Engineer: The target is a bacterial nucleotidyltransferase domain protein: MPINEEILKIKDIILNSVDCERIYLFGSYAYGTPTADSDYDFYVVLKDDFPEKPIIAMEMINRSLMNFNTRMPIDVLANYKNRFEYRSSQPTIERKINKEGILLYG

The starting binder is an antibody Fv: VH: QVQLVQSGAEVKKPGASVKVSCKASGYNITKYYSVWVRQAPGQGLEWMGDLDFDDGEVFYSENFKGRVTMTRDTSTSTVYMELSSLRSEDTAVYYCARGINSPRGFDHWGQGTLVTVSS VL: DIQMTQSPSSLSASVGDRVTITCQASQDIDNYLSWYQQKPGKAPKLLIYYADSLEDGVPSRFSGSGSGQDYTLTISSLQPEDFATYYCLQSEKIPSTFGQGTKLEIK

Modelled complex:
Amino acid sequence: MPINEEILKIKDIILNSVDCERIYLFGSYAYGTPTADSDYDFYVVLKDDFPEKPIIAMEMINRSLMNFNTRMPIDVLANYKNRFEYRSSQPTIERKINKEGILLYG
Amino acid sequence: QVQLVQSGAEVKKPGASVKVSCKASGYNITKYYSVWVRQAPGQGLEWMGDLDFDDGEVFYSENFKGRVTMTRDTSTSTVYMELSSLRSEDTAVYYCARGINSPRGFDHWGQGTLVTVSS
Amino acid sequence: DIQMTQSPSSLSASVGDRVTITCQASQDIDNYLSWYQQKPGKAPKLLIYYADSLEDGVPSRFSGSGSGQDYTLTISSLQPEDFATYYCLQSEKIPSTFGQGTKLEIK
């Protein structure tokens, strides 16, 4: 299914905000069940040597997204690559994203 | 609306097995983990394991490994927890729950199934 | 295994009081902490997930805070229906582990 133009713009904002390995789209837009009230859900896999904690990376991204008008709520999660990989082996959201998420970058 | 409906109470003798069912409705169960938690009388909550309903992969607590088996029936949206070699200390209420797991926690729970193990 | 220690194990408070309950993890759990309320004879109910996010339909008098190893549940103005036992759960690492519970009694 084609990714809409707004999702691609958000992906580019994320790329310009933090140094990351991968960006995934997950949730209802990734799985083909969006409603008018659906959020955009992104997961950012940071490089292991990214200099800030993941919570700071999420704040940096959210600040950059405030500069662009959008009507859709945007949820962003982030973690280091080694944490994403470890958590993908556990019963976590990362496991679902690794199996079913749409890779937007990486 | 999300519902998790469990099978009824059971009375068992030591050494027997019990199989508790949990039927899910009102959501796409393949997007969630099915979780089992137990609570002995007057005690706290104890995590037993998770099942990924999509592929059937299981994650068991080491405290139950070898005695607990979690399975699913995809055609009925039902999960099962079987506990074997029952002891009197296995007397508890057994809950199923769903989780989007970390970071969202266990947001919907079944009503619980009392399992009594007595000689 | 990550051990979760709740404090206090029980407390009594009056309607309108501010109540705090704490959980301490034996190692950093990266905010993968949820809070549950359980009334006698009923299943637990999720209140707070990811340390500080309020579950839909939960009254705003409930709030969560903390990071690392130390987490707090706050009830800003205690109501009669808040009589219950409260549990924290870490979900950073399997086995997922609950705190031992805090029984809240209304005076």

Where do they meet?

Analyst: Mainly at the target's Gln90-Pro91-Thr92 loop and its flanking helices, which carry Ile93 and the basic residues Arg83, Arg87, Arg95, Lys96 and Lys99. All structures and binding outcomes here are computed, not measured. H: and L: mark the binder's heavy and light chains, each numbered sequentially, and target residues have no prefix.

Engineer: What does H:Lys31 to Asp do?

Analyst: The lysine, in CDR-H1, rests against Tyr31 and forms a salt bridge with Glu100. The mutation is predicted to be highly advantageous, and this design becomes the parent sequence. The aspartate sits near the like-charged Glu100, so its own contacts don't explain the gain. H:Ile100 and H:Ser102 now reach Thr92, and a more negative binder may suit this basic site.

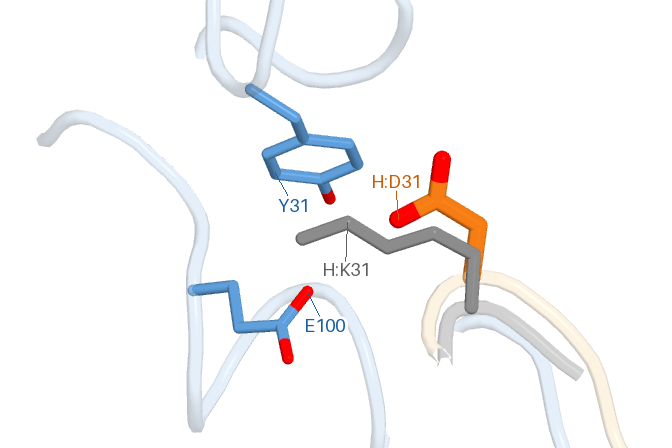
H:Lys31 to Asp beside Tyr31 and Glu100, with the old side chain gray, the new one orange and target residues blue. In every panel, a dashed line is a polar contact in that particular model; the description keeps to bonds found in a majority of the models.

Engineer: And H:Asp31 to Arg, at that same spot beside Glu100?

Analyst: That is a poorer predicted binder, so aspartate stays. Arginine lies against Tyr31, but the new Thr92 contacts disappear, as does the packing of H:Glu57 against Arg95. Positive charge seems less welcome here.

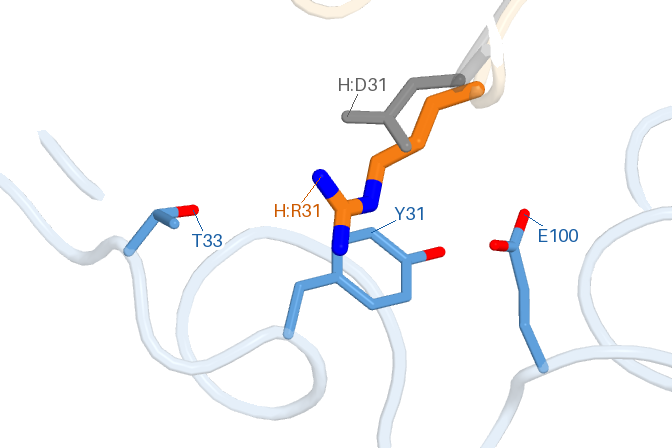
H:Asp31 to Arg, with Tyr31, Thr33 and Glu100.

Engineer: What about H:Phe59 to Leu in CDR-H2?

Analyst: The ring covers Gln90, Pro91 and Arg95. Replacing it brings a large predicted loss. No reliable binding arrangement emerges, perhaps because leucine lacks the broad, flat face that suits a proline.

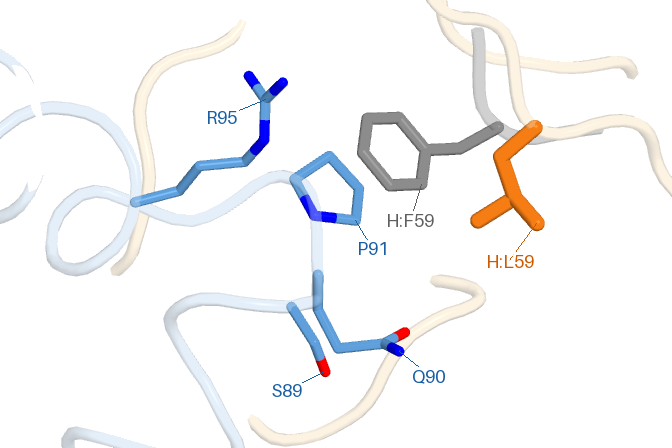
H:Phe59 to Leu, overlaid on the parent's pose near Gln90, Pro91 and Arg95.

Engineer: How does L:Tyr32 to Arg fare?

Analyst: This CDR-L1 tyrosine hydrogen-bonds to Asn79 and Arg87 and leans on the latter. The modelled interaction gets much weaker. The binder shifts, the arginine only grazes Asp48 and Asp49, and L:Glu92 loses its salt bridge to Arg83. Repulsion from Arg87 is a plausible cause.

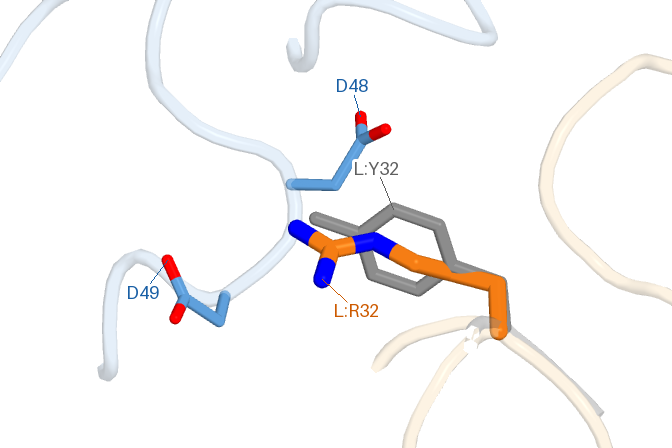
L:Tyr32 to Arg near Asp48 and Asp49, with the old binder overlaid on the new pose.

Engineer: And the opposite charge, L:Tyr32 to Glu?

Analyst: Again replacing the partner of Asn79 and Arg87, this is predicted to be very damaging. Glutamate packs against Arg87 and forms a salt bridge with it, but the Asn79 bond goes, H:Ser102 loses its bond to Arg87, and CDR-H3 no longer packs against Thr92. Charge pairing apparently cannot make up for that.

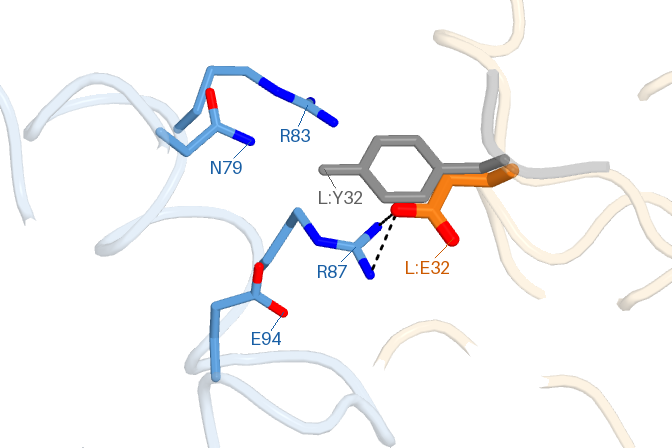
L:Tyr32 to Glu among Asn79, Arg83, Arg87 and Glu94.

Engineer: What happens with H:Asp52 to Glu?

Analyst: The CDR-H2 aspartate forms salt bridges with Arg95, Lys96 and Lys99. The design is a far poorer predicted binder, and its placement is uncertain. Since the charge is unchanged, the extra methylene probably pushes the carboxylate out of position.

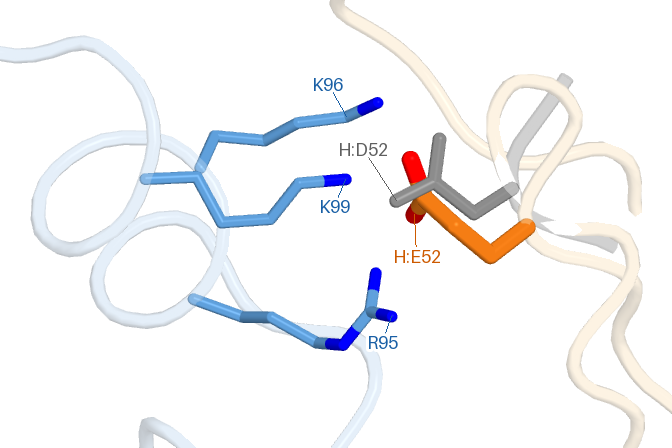
H:Asp52 to Glu, overlaid on the parent's pose with Arg95, Lys96 and Lys99.

Engineer: In CDR-H3, what does H:Ile100 to Tyr do?

Analyst: Isoleucine nestles against Thr92 and Ile93. The predicted loss is large. Tyrosine touches Ile93 and Lys96, and contacts form elsewhere, but this position, H:Tyr33 and H:Ser102 all stop packing against Thr92. The ring may be too bulky for that close fit.

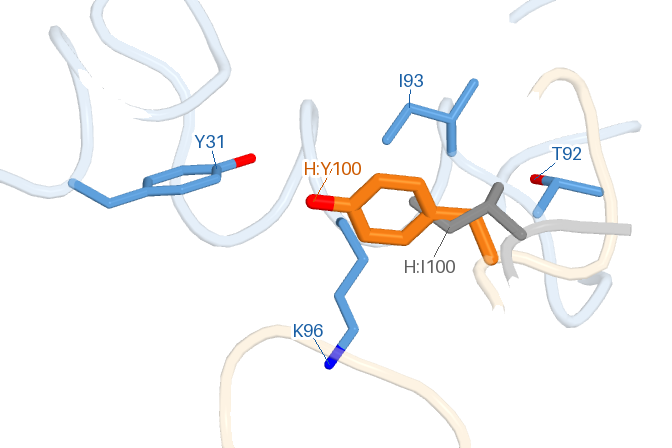
H:Ile100 to Tyr, with Tyr31, Thr92, Ile93 and Lys96.

Engineer: How about L:Tyr32 to Asp?

Analyst: Exchanging the ring that contacts Asn79 and Arg87 for a short acid makes the modelled interaction much weaker. Aspartate pairs with Arg87, but the packing there and the Asn79 bond are gone, and L:Ile94 leaves Gln90. Tyrosine's shape and hydrogen bonding seem to matter more than either charge.

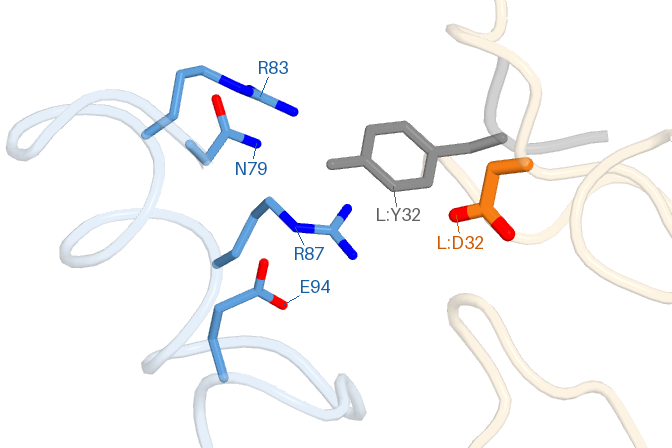
L:Tyr32 to Asp among Asn79, Arg83, Arg87 and Glu94.

Engineer: What follows from H:Tyr33 to Lys?

Analyst: This CDR-H1 ring sits against Pro91, Thr92 and Lys96 and hydrogen-bonds to the Thr92 backbone. The mutation is predicted to be severely damaging. Lysine finds no lasting contact, and the binder moves, bringing CDR-H1 toward Ser28, Ser38 and Asp41. That suggests the tyrosine anchors the pose.

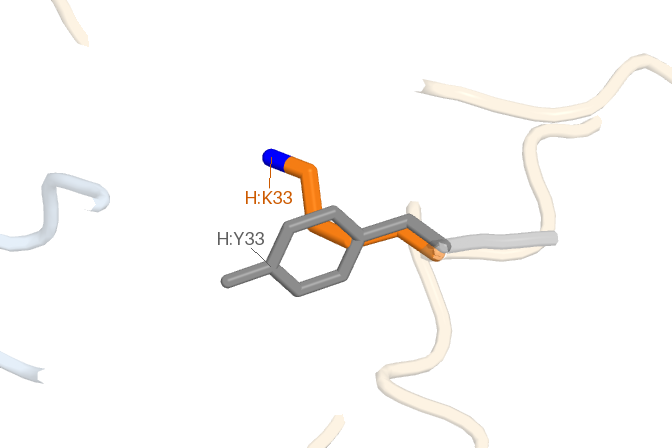
H:Tyr33 to Lys, with the old binder overlaid on the new pose and no target residue near enough to draw.

Engineer: And H:Asp50 to Gln?

Analyst: The aspartate, in CDR-H2, touches Pro91. Glutamine gives a much poorer predicted binder with no dependable pose. Its length may crowd Pro91, or the lost charge may matter.

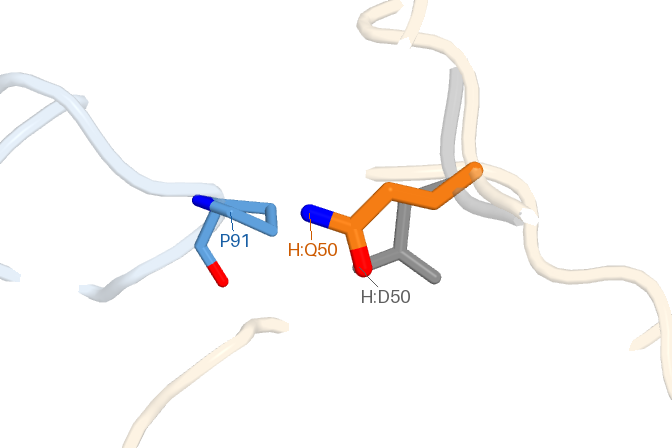
H:Asp50 to Gln, overlaid on the parent's pose beside Pro91.

Engineer: What about H:Pro103 to Tyr?

Analyst: This CDR-H3 proline lies against Ile93. A large predicted loss follows, and the binder cannot be placed with confidence. Proline restricts the backbone, so it may hold the loop in a shape that tyrosine does not.

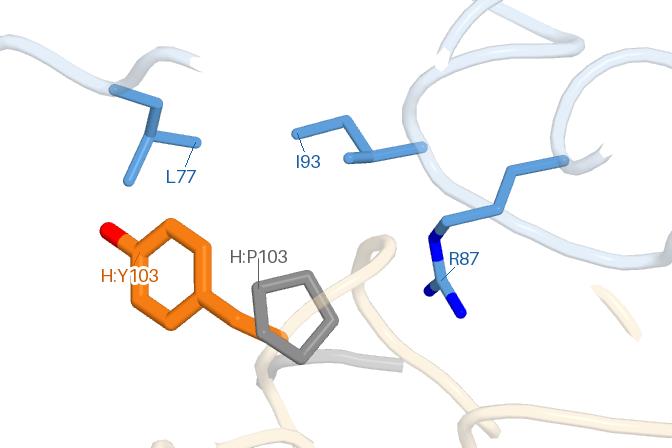
H:Pro103 to Tyr, with Leu77, Arg87 and Ile93.

Engineer: What does H:Ile100 to Gly do?

Analyst: It removes the side chain that meets Thr92 and Ile93, and the modelled interaction gets far weaker. Glycine keeps no consistent contact, H:Ser102 comes off Thr92, and the salt bridge from H:Asp54 to Lys99 breaks. Lost packing and a looser loop could both contribute.

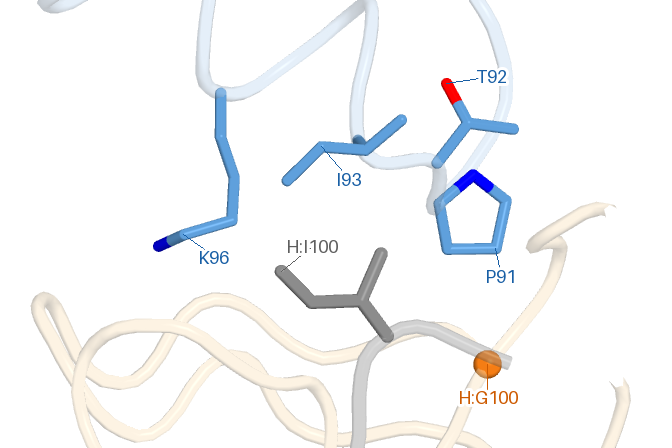
H:Ile100 to Gly, with Pro91, Thr92, Ile93 and Lys96.

Engineer: How does H:Arg104 to Met fare?

Analyst: This CDR-H3 arginine only brushes Phe26, Asp41, Asp75, Leu77 and Ile93. The design is a better predicted binder and becomes the parent sequence, retaining H:Asp31. Methionine just grazes Leu77, while L:Tyr32 loses its hydrogen bond to Arg87 and L:Ile94 leaves Gln90. The contacts don't explain the gain, though a neutral side chain may be easier to accommodate beside hydrophobic residues.

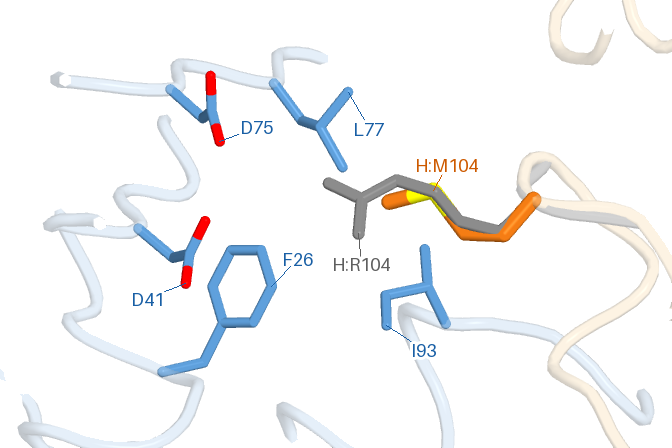
H:Arg104 to Met among Phe26, Asp41, Asp75, Leu77 and Ile93.

Engineer: And H:Phe59 to Pro?

Analyst: Giving up the ring over Gln90, Pro91 and Arg95 is predicted to be very damaging. As with leucine, no trustworthy pose results. The missing aromatic face is the likely common cause, and proline may also distort the backbone.

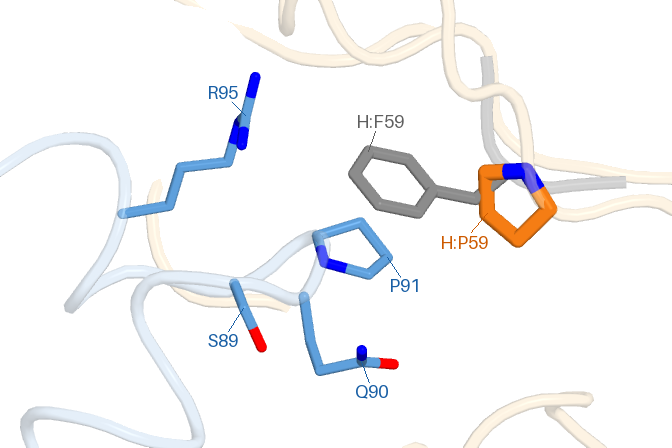
H:Phe59 to Pro, overlaid on the parent's pose near Gln90, Pro91 and Arg95.

Engineer: What happens with H:Tyr33 to Arg?

Analyst: In this parent sequence, the tyrosine touches Arg95 as well as Pro91, Thr92 and Lys96. Arginine brings a large predicted loss and leaves the binding geometry unresolved. Like lysine, it removes the ring and puts positive charge beside basic residues, and both probably hurt.

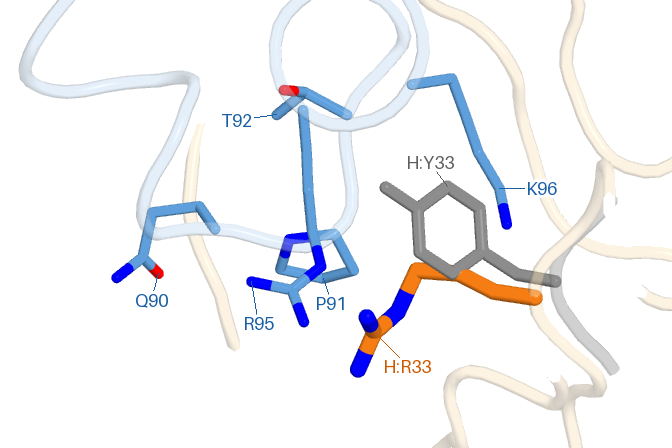
H:Tyr33 to Arg, overlaid on the parent's pose with Pro91, Thr92, Arg95 and Lys96.

Engineer: What about L:Tyr50 to Val in CDR-L2?

Analyst: The tyrosine rests on Leu77. With valine, the modelled interaction gets much weaker. It makes no stable contact, presumably because it is too short to reach that hydrophobic patch.

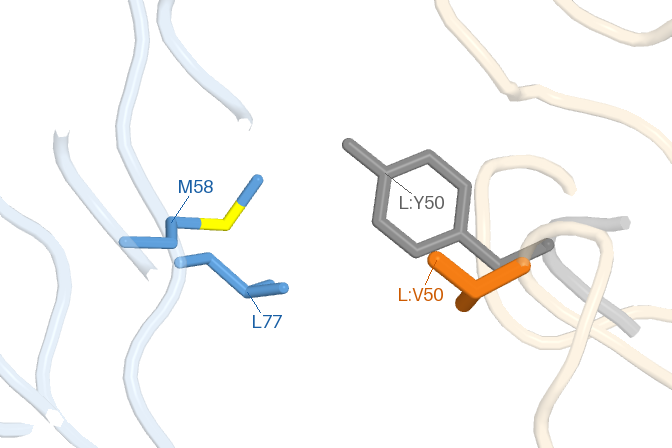
L:Tyr50 to Val, with Met58 and Leu77.

Engineer: And H:Ile100 to Asp?

Analyst: Putting an acid where isoleucine meets Thr92 and Ile93 makes a far poorer predicted binder. Aspartate only skims them, H:Ser102 loses Thr92, and H:Tyr33 loses Arg95. A short, charged group seems ill suited to this largely nonpolar contact.

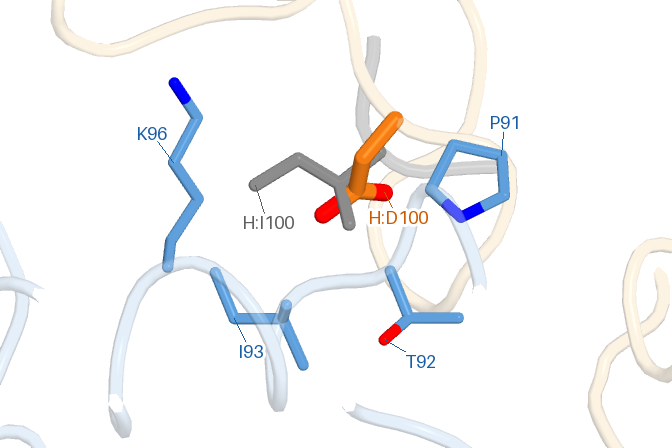
H:Ile100 to Asp, with Pro91, Thr92, Ile93 and Lys96.

Engineer: What does H:Ile100 to Val do?

Analyst: It trims one carbon from the side chain against Thr92 and Ile93. The predicted loss is large. Valine holds no persistent contact, and H:Ser102 loses its Thr92 packing and a hydrogen bond to Arg87, although the light chain gains bonds to Arg87 and Glu94. Alongside tyrosine, glycine and aspartate, this suggests that isoleucine's exact size and shape matter.

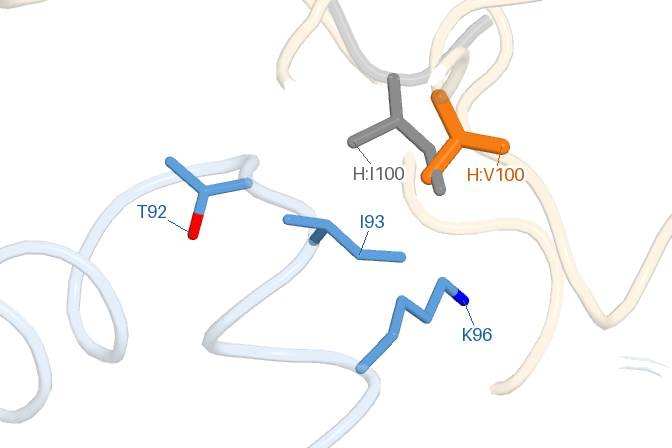
H:Ile100 to Val, with Thr92, Ile93 and Lys96.

Engineer: Which design comes out best overall?

Analyst: The one carrying H:Lys31 to Asp and H:Arg104 to Met, a far better predicted binder than the start: VH: QVQLVQSGAEVKKPGASVKVSCKASGYNITDYYSVWVRQAPGQGLEWMGDLDFDDGEVFYSENFKGRVTMTRDTSTSTVYMELSSLRSEDTAVYYCARGINSPMGFDHWGQGTLVTVSS VL: DIQMTQSPSSLSASVGDRVTITCQASQDIDNYLSWYQQKPGKAPKLLIYYADSLEDGVPSRFSGSGSGQDYTLTISSLQPEDFATYYCLQSEKIPSTFGQGTKLEIK

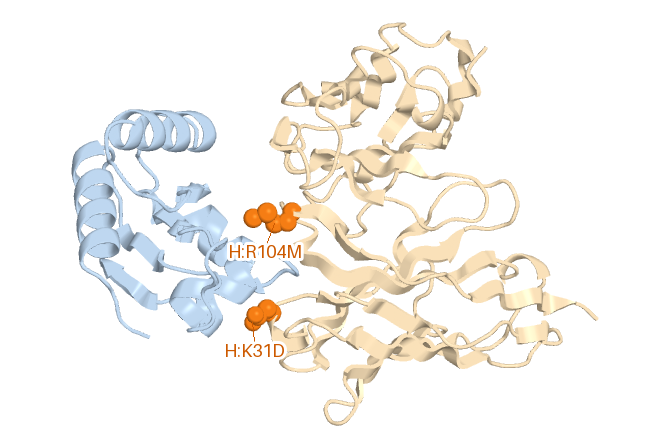
The whole final complex, with the target pale blue, the binder pale orange, and H:Asp31 and H:Met104 as orange spheres.

Engineer: So what does this target want from a binder?

Analyst: The predictions favor close packing from Gln90 to Ile93, supplied by the aromatic rings of H:Tyr33 and H:Phe59, the compact H:Asp50, and the nonpolar H:Ile100 and H:Pro103. On the light chain, they favor L:Tyr32 against Asn79 and Arg87, and L:Tyr50 against Leu77.

Acidic CDR-H2 residues meet Arg95, Lys96 and Lys99, with the short H:Asp52 preferred over glutamate. H:Asp54, H:Asp55 and H:Glu57 add salt bridges, and H:Ser102 hydrogen-bonds to Arg87 and the Ile93 backbone, though no mutation tests those positions.

Both predicted gains remove a positive charge outside the tightly packed core, favoring aspartate at H:31 and methionine at H:104. The predictions argue against adding basic residues near this site, trading contacting rings for charges even when a salt bridge forms, and resizing core side chains by as little as one carbon.